Substitutions in a nanobody against a DUF3173 domain-containing protein

The target is a DUF3173 domain-containing protein from Lactobacillales.

Target sequence: MRTATYKDLMNLGFPEHTSRDIIREAKKIAVKKFEEARKVDHNAVQLSKSPFDNRRLGIAPAEIVEQLIGIPLSK

Starting nanobody, numbered sequentially rather than by an antibody scheme: EVQLVESGGGLVQPGGSLRLSCAASGRLYNVLIMAWYRQAPGKGRELVAGIFSGRKPAYADSVKGRFTISRDNAKNTLYLQMNSLRPEDTAVYYCAANELRDGSSGYSGLEIESYWGQGTLVTVSS

Predicted structure:
């Protein structure tokens, strides 16, 4: 899975603060998508958190970032 | 079905001003981003200015202090006031909106839908 950081957004002209906010929003969406997939596959309660729910990681799925901004990232 | 329609482009001299409008037909419910992008010939599309839900407007460094983005929620319209225009601002300007949709509308899963206008040409030249 391709990932993105705030630097990828700055390459498209986004200011740093906004780039970081977009990454944060994309991580929230990734967590919601993970939780929806868990409900569809099984109702097991032992499923781990999404890997994108870790606030120490400054990464988000590139496809979600691209969907948020409507244009492809540079790579 | 939502459609975005830009207007207000044209030819203007350096130092001049233009106001772009982007009207949305149809209803947008959970809008994450509304923004203006621009694309000069031979270049990729870049951010000009954007409004994130619940946050202050963001501007590309090249337009900060000269351009002002605003939204009229009652008219469902996005504006870009462009002052002190320069030849390097010459581009096709696109309005975009990104909506988060969930399964409450009968679709399974969480989706982001992107809507784009047709573009409006801004030419800054003597």
């Amino acid at each position: 899975m391709r990932t993105a950081t705030y630097k990828d957004l700055m390459n498209l002209g986004f200011p740093e603060h906004t780039s970081r906010d977009i990454i944060r929003e994309a991580k929230k969406i990734a967590v919601k998508k993970f939780e929806e997939a868990r409900k569809v596959d099984h109702n097991a309660v032992q499923l781990s958190k999404s890997p994108f729910d870790n606030r120490r990681l400054g990464i988000a799925p590139a496809e979600i970032v691209e969907q948020l901004i409507g244009i492809p990232l540079s790579k | 079905e939502v459609q975005l329609v830009e207007s207000g482009g044209g030819l203007v001299q350096p130092g001049g001003s233009l106001r772009l409008s982007c009207a949305a037909s149809g209803r947008l419910y959970n809008v994450l981003i509304m923004a203006w992008y621009r694309q000069a010939p031979g270049k990729g599309r870049e951010l000009v200015a954007g409004i994130f839900s619940g946050r202050k407007p963001a501007y590309a460094d090249s337009v900060k202090g000269r351009f002002t983005i605003s939204r009229d929620n009652a008219k469902n319209t996005l504006y870009l006031q462009m002052n002190s225009l320069r030849p390097e601002d010459t581009a096709v300007y696109y309005c975009a909106a990104n909506e988060l949709r969930d399964g409450s509308s009968g679709y399974s899963g969480l989706e982001i839908e992107s809507y784009w206008g047709q573009g409006t040409l801004v030419t800054v030249s003597s």

All structures and binding effects are computational predictions, with no experimental measurements behind them.

Round 1 tests F52Y+L110I. The binder's F52, in CDR2, rests against target T18 and I22, while L110, in CDR3, contacts target K32 and hydrogen-bonds to K33 through its backbone. The variant is predicted to perform about like the starting design, which remains the current lead. Y52 contacts target D21, I22 and E25 and forms hydrogen bonds with E25 and the D21 backbone, and I110 keeps the leucine's contacts. The new bonds may only repay the cost of displacing water.

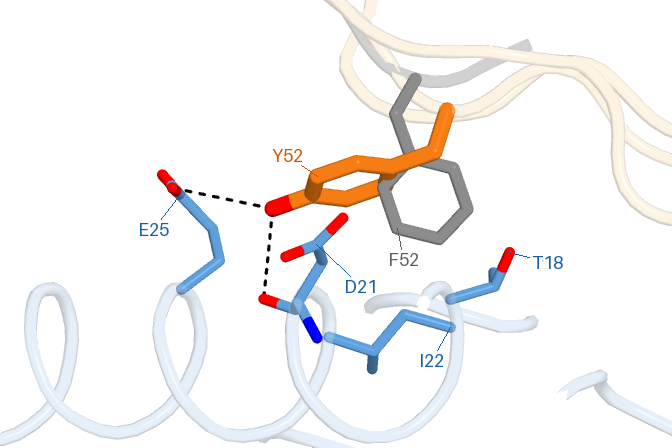
Binder F52Y beside target T18, D21, I22 and E25, with the old side chain gray, the new one orange and target residues blue. The close-ups each come from a single predicted structure, whose polar contacts are dashed; the text counts only contacts that most of the models share.

Round 2 introduces R55Y+I112F. R55, in CDR2, forms a salt bridge with target D21 but lies near the like-charged R24; I112, in CDR3, sits against target I29, Q67 and L68. The computed effect is to leave binding about as it was. Y55 stays against target D21 and hydrogen-bonds to E25, perhaps offsetting the lost salt bridge, while F112 covers the same residues as isoleucine.

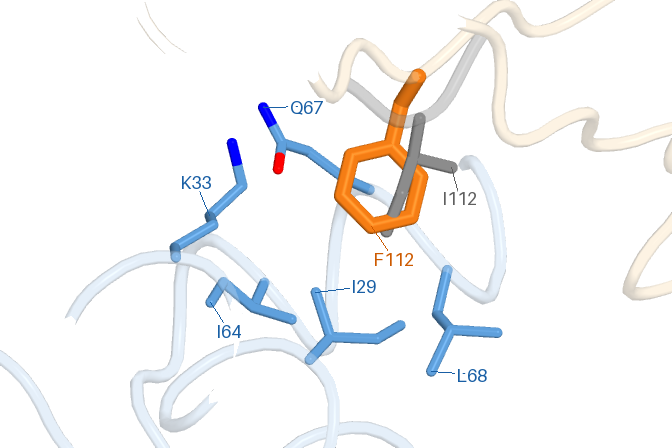
Binder I112F among target I29, K33, I64, Q67 and L68.

Round 3 applies A58F+R101Y. A58, in CDR2, contacts target P15 and T18, whereas R101, in CDR3, has no stable partner on the target. Predicted binding is greatly improved, and both substitutions enter the current lead. F58 reaches target F14 as well as P15 and T18, and the binder's F52 exchanges target T18 for D21. Y101 makes no lasting contact, so added nonpolar burial by the F58 ring is the likelier cause, although neither substitution is tested alone.

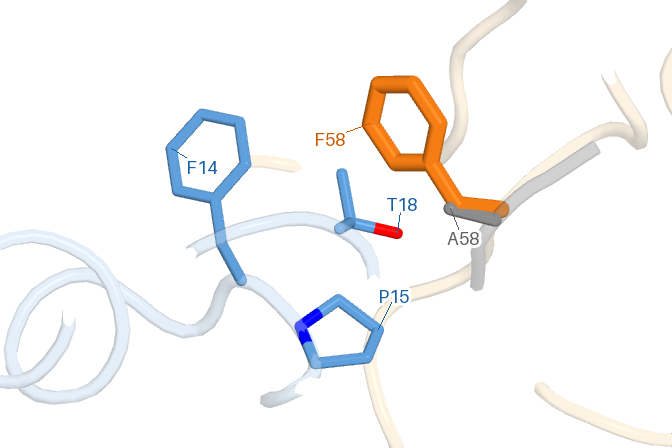
Binder A58F with target F14, P15 and T18.

Round 4 examines F58I+S114A. F58 lies against target F14, P15 and T18, and S114, in CDR3, hydrogen-bonds to the backbone of target Q67. The binder bearing this pair is predicted to fall far short of the current lead. No reliable bound structure emerges. Isoleucine lacks the ring's broad face and alanine lacks the hydroxyl, so either loss could contribute.

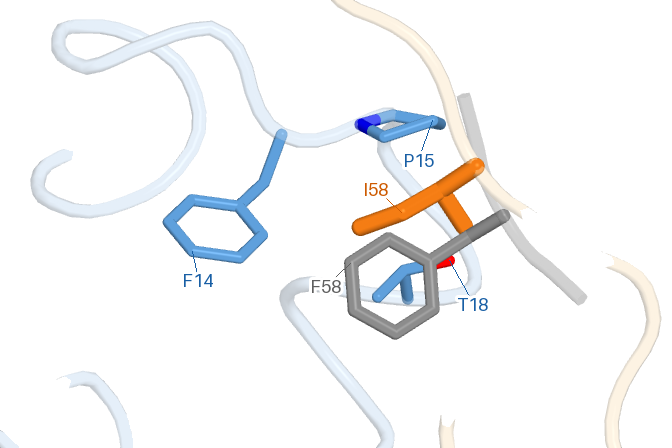
Binder F58I with target F14, P15 and T18.

Round 5 combines Y59M+N98L+L100E. Y59, in CDR2, grazes target P15. In CDR3, N98 contacts target L68 and hydrogen-bonds to its backbone, and L100 brushes target I29. These substitutions are expected to make the nanobody bind far worse. The complex cannot be modelled with confidence, leaving the cause open; a lost hydrogen bond and a charge near nonpolar I29 are both candidates.

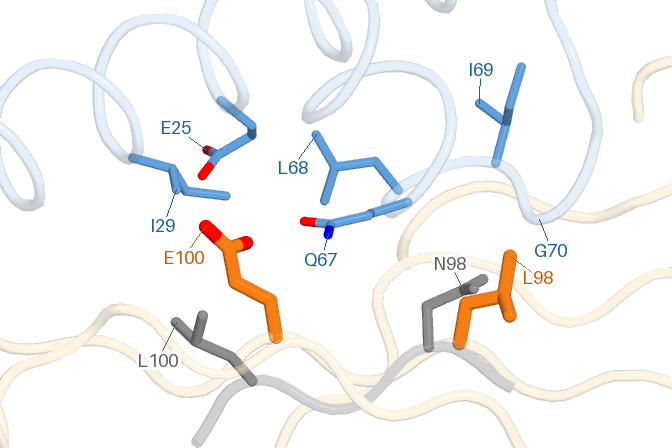
Binder N98L+L100E near target E25, I29, Q67, L68, I69 and G70.

Round 6 assesses F58H+N98M, replacing the ring on target F14, P15 and T18 and the amide bonded to the target L68 backbone. In the prediction, the variant underperforms the current lead by a wide margin. Its placement is too uncertain to assign contacts. Histidine, smaller and more polar than phenylalanine, may suit this patch poorly, but the round does not separate the two substitutions.

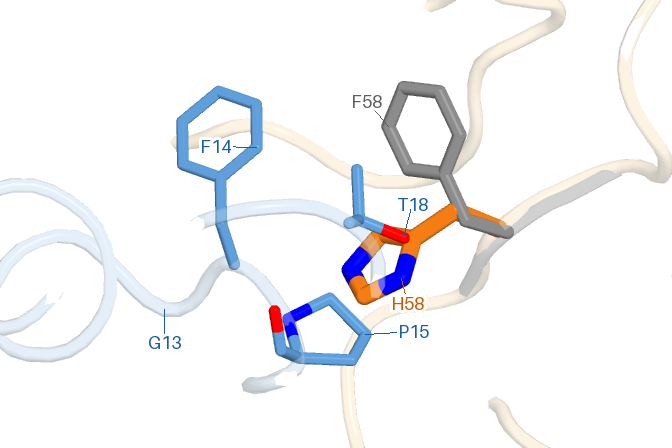
Binder F58H, laid onto the earlier design's pose, with target G13, F14, P15 and T18.

Round 7 tests R55G+N98R. In the current lead, R55 only skims target D21, and N98 holds its hydrogen bond to target L68. The pair's modelled effect is to reduce binding. G55 has no stable contact, while R98 stays against target L68 but bonds to the Q67 backbone. The binder shifts: its L32 and Y37 gain contacts, but F58 loses target P15, I112 loses target L68, and S114 loses its bond to target Q67. Accommodating the long arginine may cause this displacement, though glycine could also loosen CDR2.

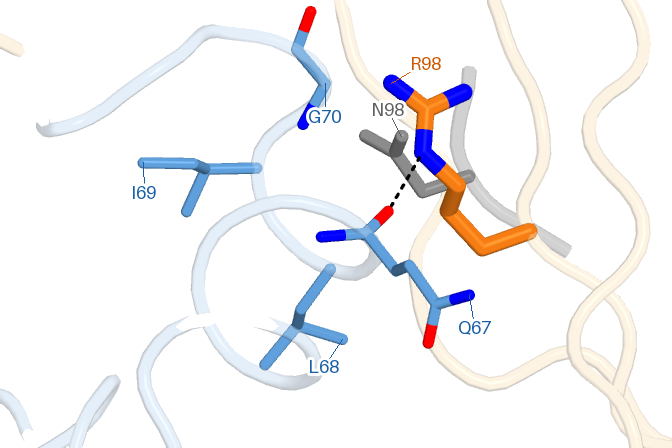
Binder N98R beside target Q67, L68, I69 and G70.

Round 8 introduces N98Y+L110E. N98 engages target L68, and L110 lies across target I29, K32 and K33, with a backbone hydrogen bond to K33. Computed binding is severely impaired. No dependable binding arrangement is found. Tyrosine may be too bulky for its site, or glutamate may sacrifice nonpolar packing that attraction to the lysines cannot replace.

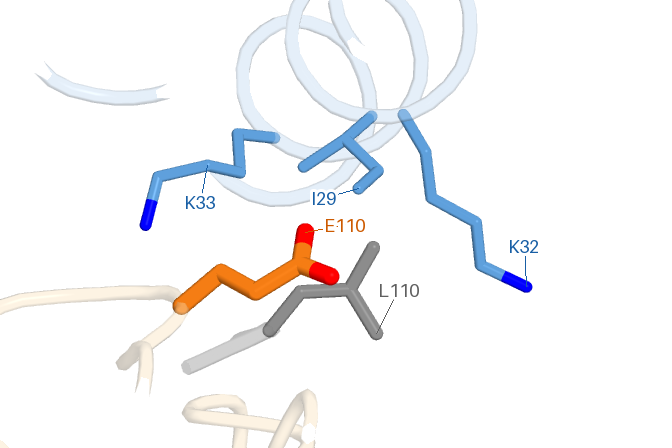
Binder L110E, laid onto the earlier design's pose, with target I29, K32 and K33.

Round 9 applies F58I+G109S+L110I. F58 covers target F14, P15 and T18; G109, in CDR3, just reaches target E36; and L110 contacts target I29, K32 and K33. The resulting binder is predicted to do far worse than the current lead. It cannot be placed reliably on the target. Since L110I is tolerated in round 1 and F58I is shared with round 4, loss of the ring is the main suspect, though G109S may contribute.

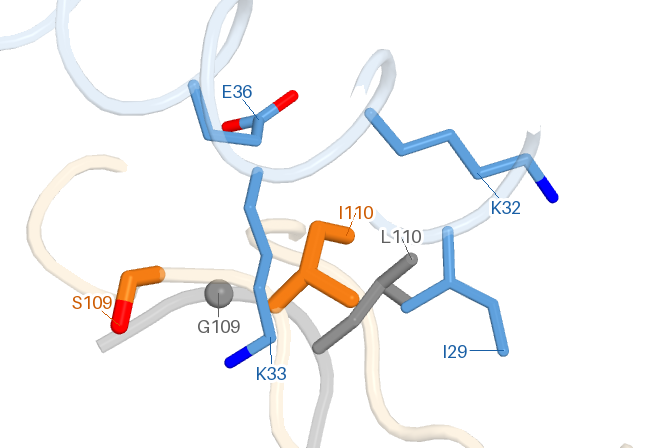
Binder G109S+L110I near target I29, K32, K33 and E36.

Round 10 examines Y107S+S114N, both in CDR3. Y107 has no persistent target contact, and S114 hydrogen-bonds to the target Q67 backbone. The pair is predicted to make the nanobody bind better, and both substitutions are carried forward. N114 keeps that bond, S107 remains unengaged, and the binder's N98 stops packing against target L68 while retaining its hydrogen bond. Asparagine might reach the backbone with better geometry, but the contacts do not explain the gain.

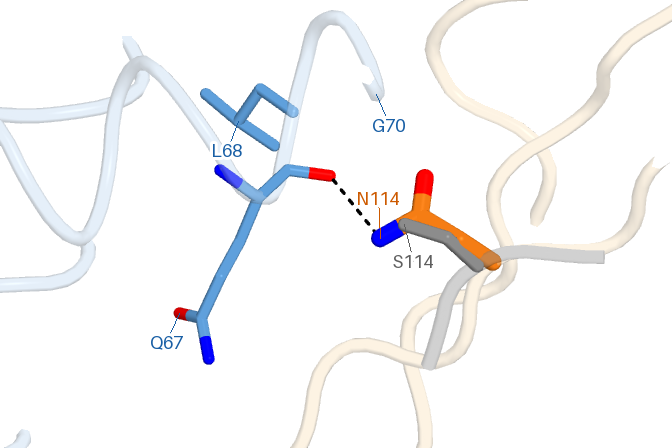
Binder S114N beside target Q67, L68 and G70.

Round 11 assesses G109S+N114S. G109 now has no stable target contact, and N114 bonds to the target Q67 backbone. The variant is computed to underperform the current lead. S109 lightly touches target K33 and E36, and S114 preserves the hydrogen bond. With no contact lost, the cause is unclear; glycine may permit a loop shape that serine disfavors.

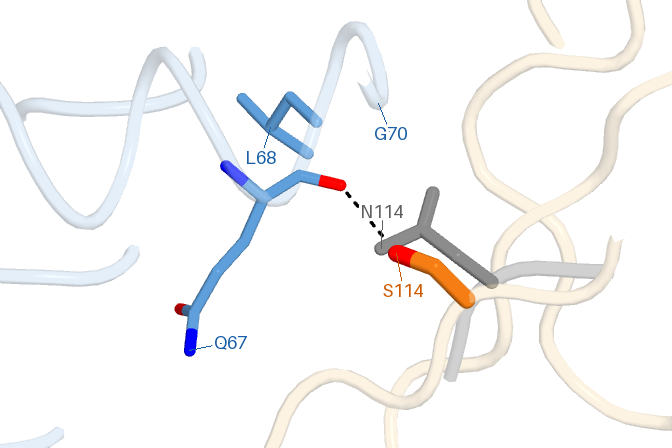
Binder N114S beside target Q67, L68 and G70.

Round 12 tests F58E+G109K, placing charges at F58, which covers target F14, P15 and T18, and at the unengaged G109. The expected effect is a sharp reduction in binding. The modelling yields no trustworthy complex. Burying a carboxylate against a largely nonpolar patch is probably costly, although the lysine may add its own penalty.

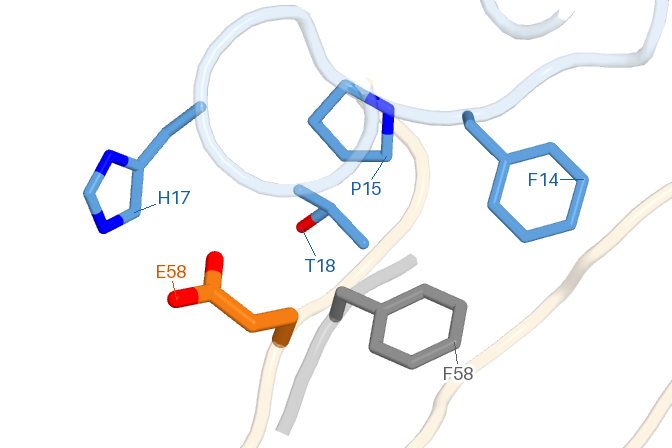
Binder F58E with target F14, P15, H17 and T18.

Round 13 introduces S107Y+I112A. S107 has no regular partner, while I112 rests on target I29, Q67 and L68. Predicted binding is impaired. Y107 picks up target V40 and the binder's N98 packs against target L68 again, but A112 retains only Q67. Alanine is probably too short to bridge target I29 and L68, though undoing the round 10 substitution at position 107 may also matter.

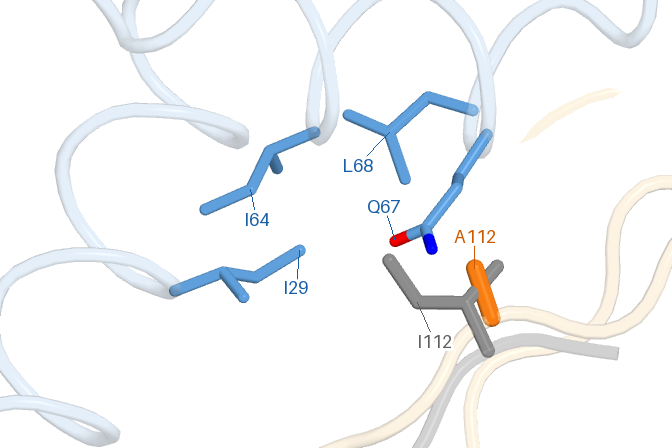
Binder I112A among target I29, I64, Q67 and L68.

Round 14 applies F58P+N98Q. F58 sits on target F14, P15 and T18, and N98 hydrogen-bonds to the target L68 backbone. The binder carrying both is predicted to trail the current lead by a large margin. No credible bound position is obtained. Proline removes the aromatic surface and may distort the backbone, while the longer glutamine may misplace the amide.

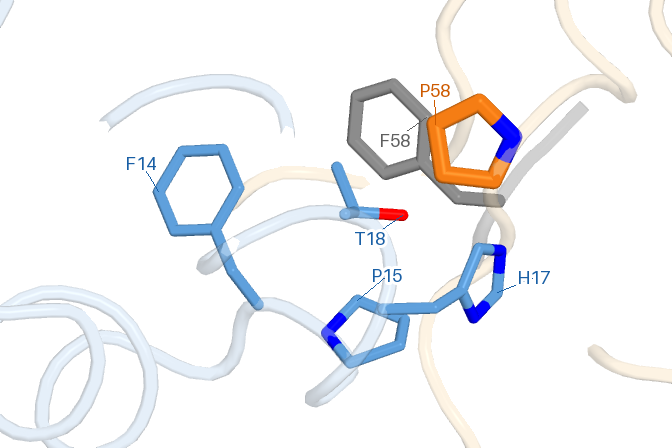
Binder F58P with target F14, P15, H17 and T18.

Round 15 examines F52N+I112W. F52 lies along target D21, I22 and E25, and I112 contacts target I29, Q67 and L68. In the model, these substitutions make the nanobody bind much worse. N52 hydrogen-bonds to target T18 and D21 but leaves I22 and E25, and W112 adds target K33. The binder moves and gains contacts through R45, L47 and R55, but L110 loses its bond to target K33 and framework W116 loses target I71. Uncovering I22, or wedging in an oversized tryptophan, plausibly outweighs the new contacts.

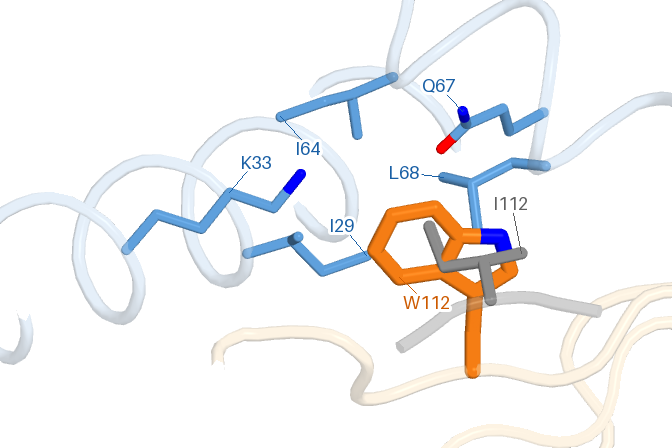
Binder I112W among target I29, K33, I64, Q67 and L68.

Round 16 assesses S53L+P57I+N98M. S53 and P57, in CDR2, lack stable target contacts, and N98 bonds to the target L68 backbone. The variant is predicted to outperform the current lead, and all three substitutions are kept. M98 gives up the hydrogen bond and packs against target L68 and I69, L53 grazes target E25, and I57 stays unengaged. Flexible, nonpolar methionine may fit this hydrophobic surface well, although the CDR2 substitutions could share the credit. The result also points to F58H as the likelier liability in round 6.

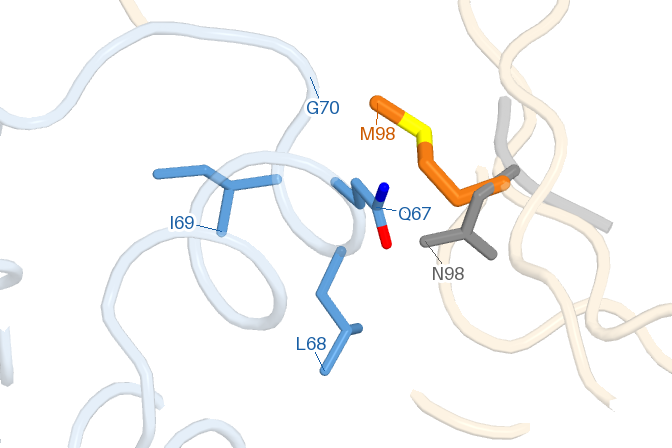
Binder N98M beside target Q67, L68, I69 and G70.

Round 17 tests L110I+N114S. L110 contacts target K32 and K33, with backbone hydrogen bonds to K33 and E36, and N114 bonds to the target Q67 backbone. The pair leaves computed binding roughly unchanged and is not retained. The bonds to E36 and Q67 disappear, while binder L32, L53 and M98 gain packing against target I29, E25 and G70, respectively. These changes may cancel, and they suggest that asparagine at position 114 is dispensable here.

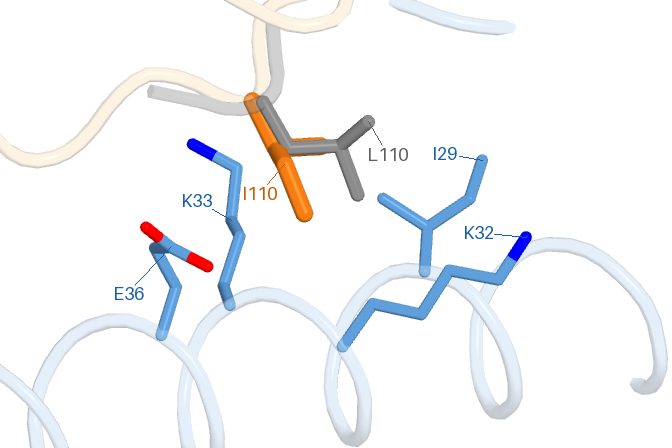
Binder L110I near target I29, K32, K33 and E36.

Round 18 introduces I33L+Y59V. I33, in CDR1, sits against target I22 and L68, while Y59 has only glancing contact with target G13 and P15. Predicted binding is essentially preserved, and the current lead stands. L33 only brushes target L68 and I69, and V59 skims P15. New packing between binder L53 and target E25 may compensate for the looser fit at position 33.

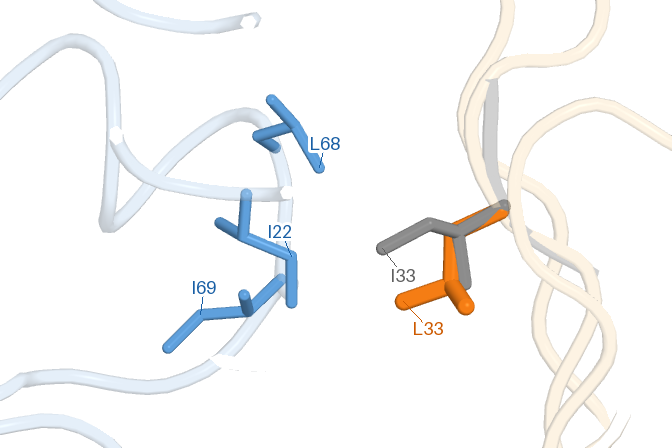
Binder I33L with target I22, L68 and I69.

Round 19 combines I33M+L100R+N114Y. I33 contacts target I22 and L68, L100 now rests on target I29, and N114 bonds to the target Q67 backbone. The binder bearing all three is predicted to underperform the current lead. M33 keeps only I22, R100 has no stable contact, Y114 merely grazes Q67, and the binder's L110 loses its backbone bond to target K33. These accumulated losses probably account for the decline, which cannot be assigned to one substitution.

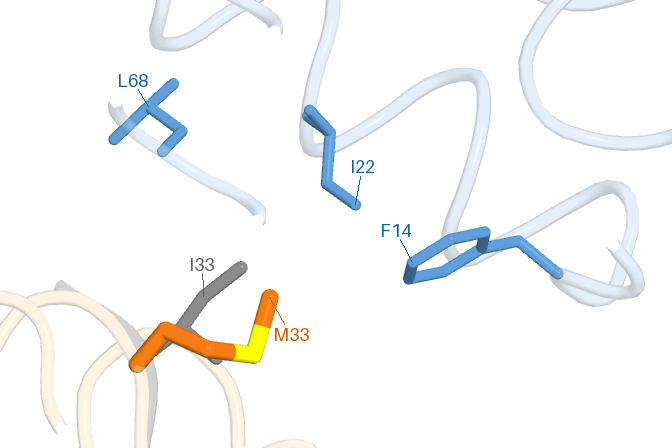
Binder I33M with target F14, I22 and L68.

The best design overall comes from round 16. It carries S53L+P57I+A58F+N98M+R101Y+Y107S+S114N, has a confidently modelled interface, and is predicted to bind far better than the starting nanobody.

Final sequence: EVQLVESGGGLVQPGGSLRLSCAASGRLYNVLIMAWYRQAPGKGRELVAGIFLGRKIFYADSVKGRFTISRDNAKNTLYLQMNSLRPEDTAVYYCAAMELYDGSSGSSGLEIENYWGQGTLVTVSS

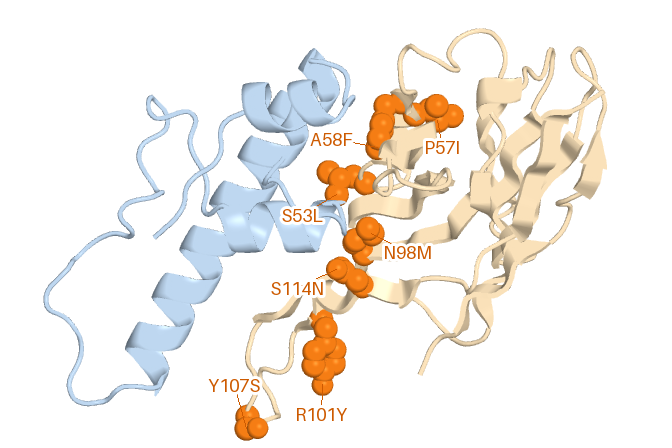
The whole final complex, with the target pale blue, the binder pale orange and side chains that differ from the start as orange spheres.

The predictions favor a binder that covers this target's nonpolar patches with side chains of matching size. The clearest preference is for phenylalanine at binder position 58, against target F14, P15 and T18. They also favor an aromatic residue at 52, over target I22; methionine at 98, against target L68 and I69; and isoleucine or phenylalanine at 112, between target I29 and L68. Leucine or isoleucine serves at 110, along target K32 and K33, and at 33, near target L68. A small polar residue, asparagine or serine, suits 114, beside the target Q67 backbone. Binder L100 covers target I29, and the never-substituted L32, Y37, L47, K56 and W116 supply further contacts, including a salt bridge from K56 to target D21.

The predictions disfavor variants with isoleucine, histidine, glutamate or proline at binder position 58; leucine, arginine, tyrosine or glutamine at 98; asparagine at 52; alanine or tryptophan at 112; alanine or tyrosine at 114; a charge at 100 or 110; or a replacement for G109. Because every substitution is tested alongside others, these preferences are inferences. Overall, well-fitted nonpolar packing appears to do more for predicted binding than additional hydrogen bonds.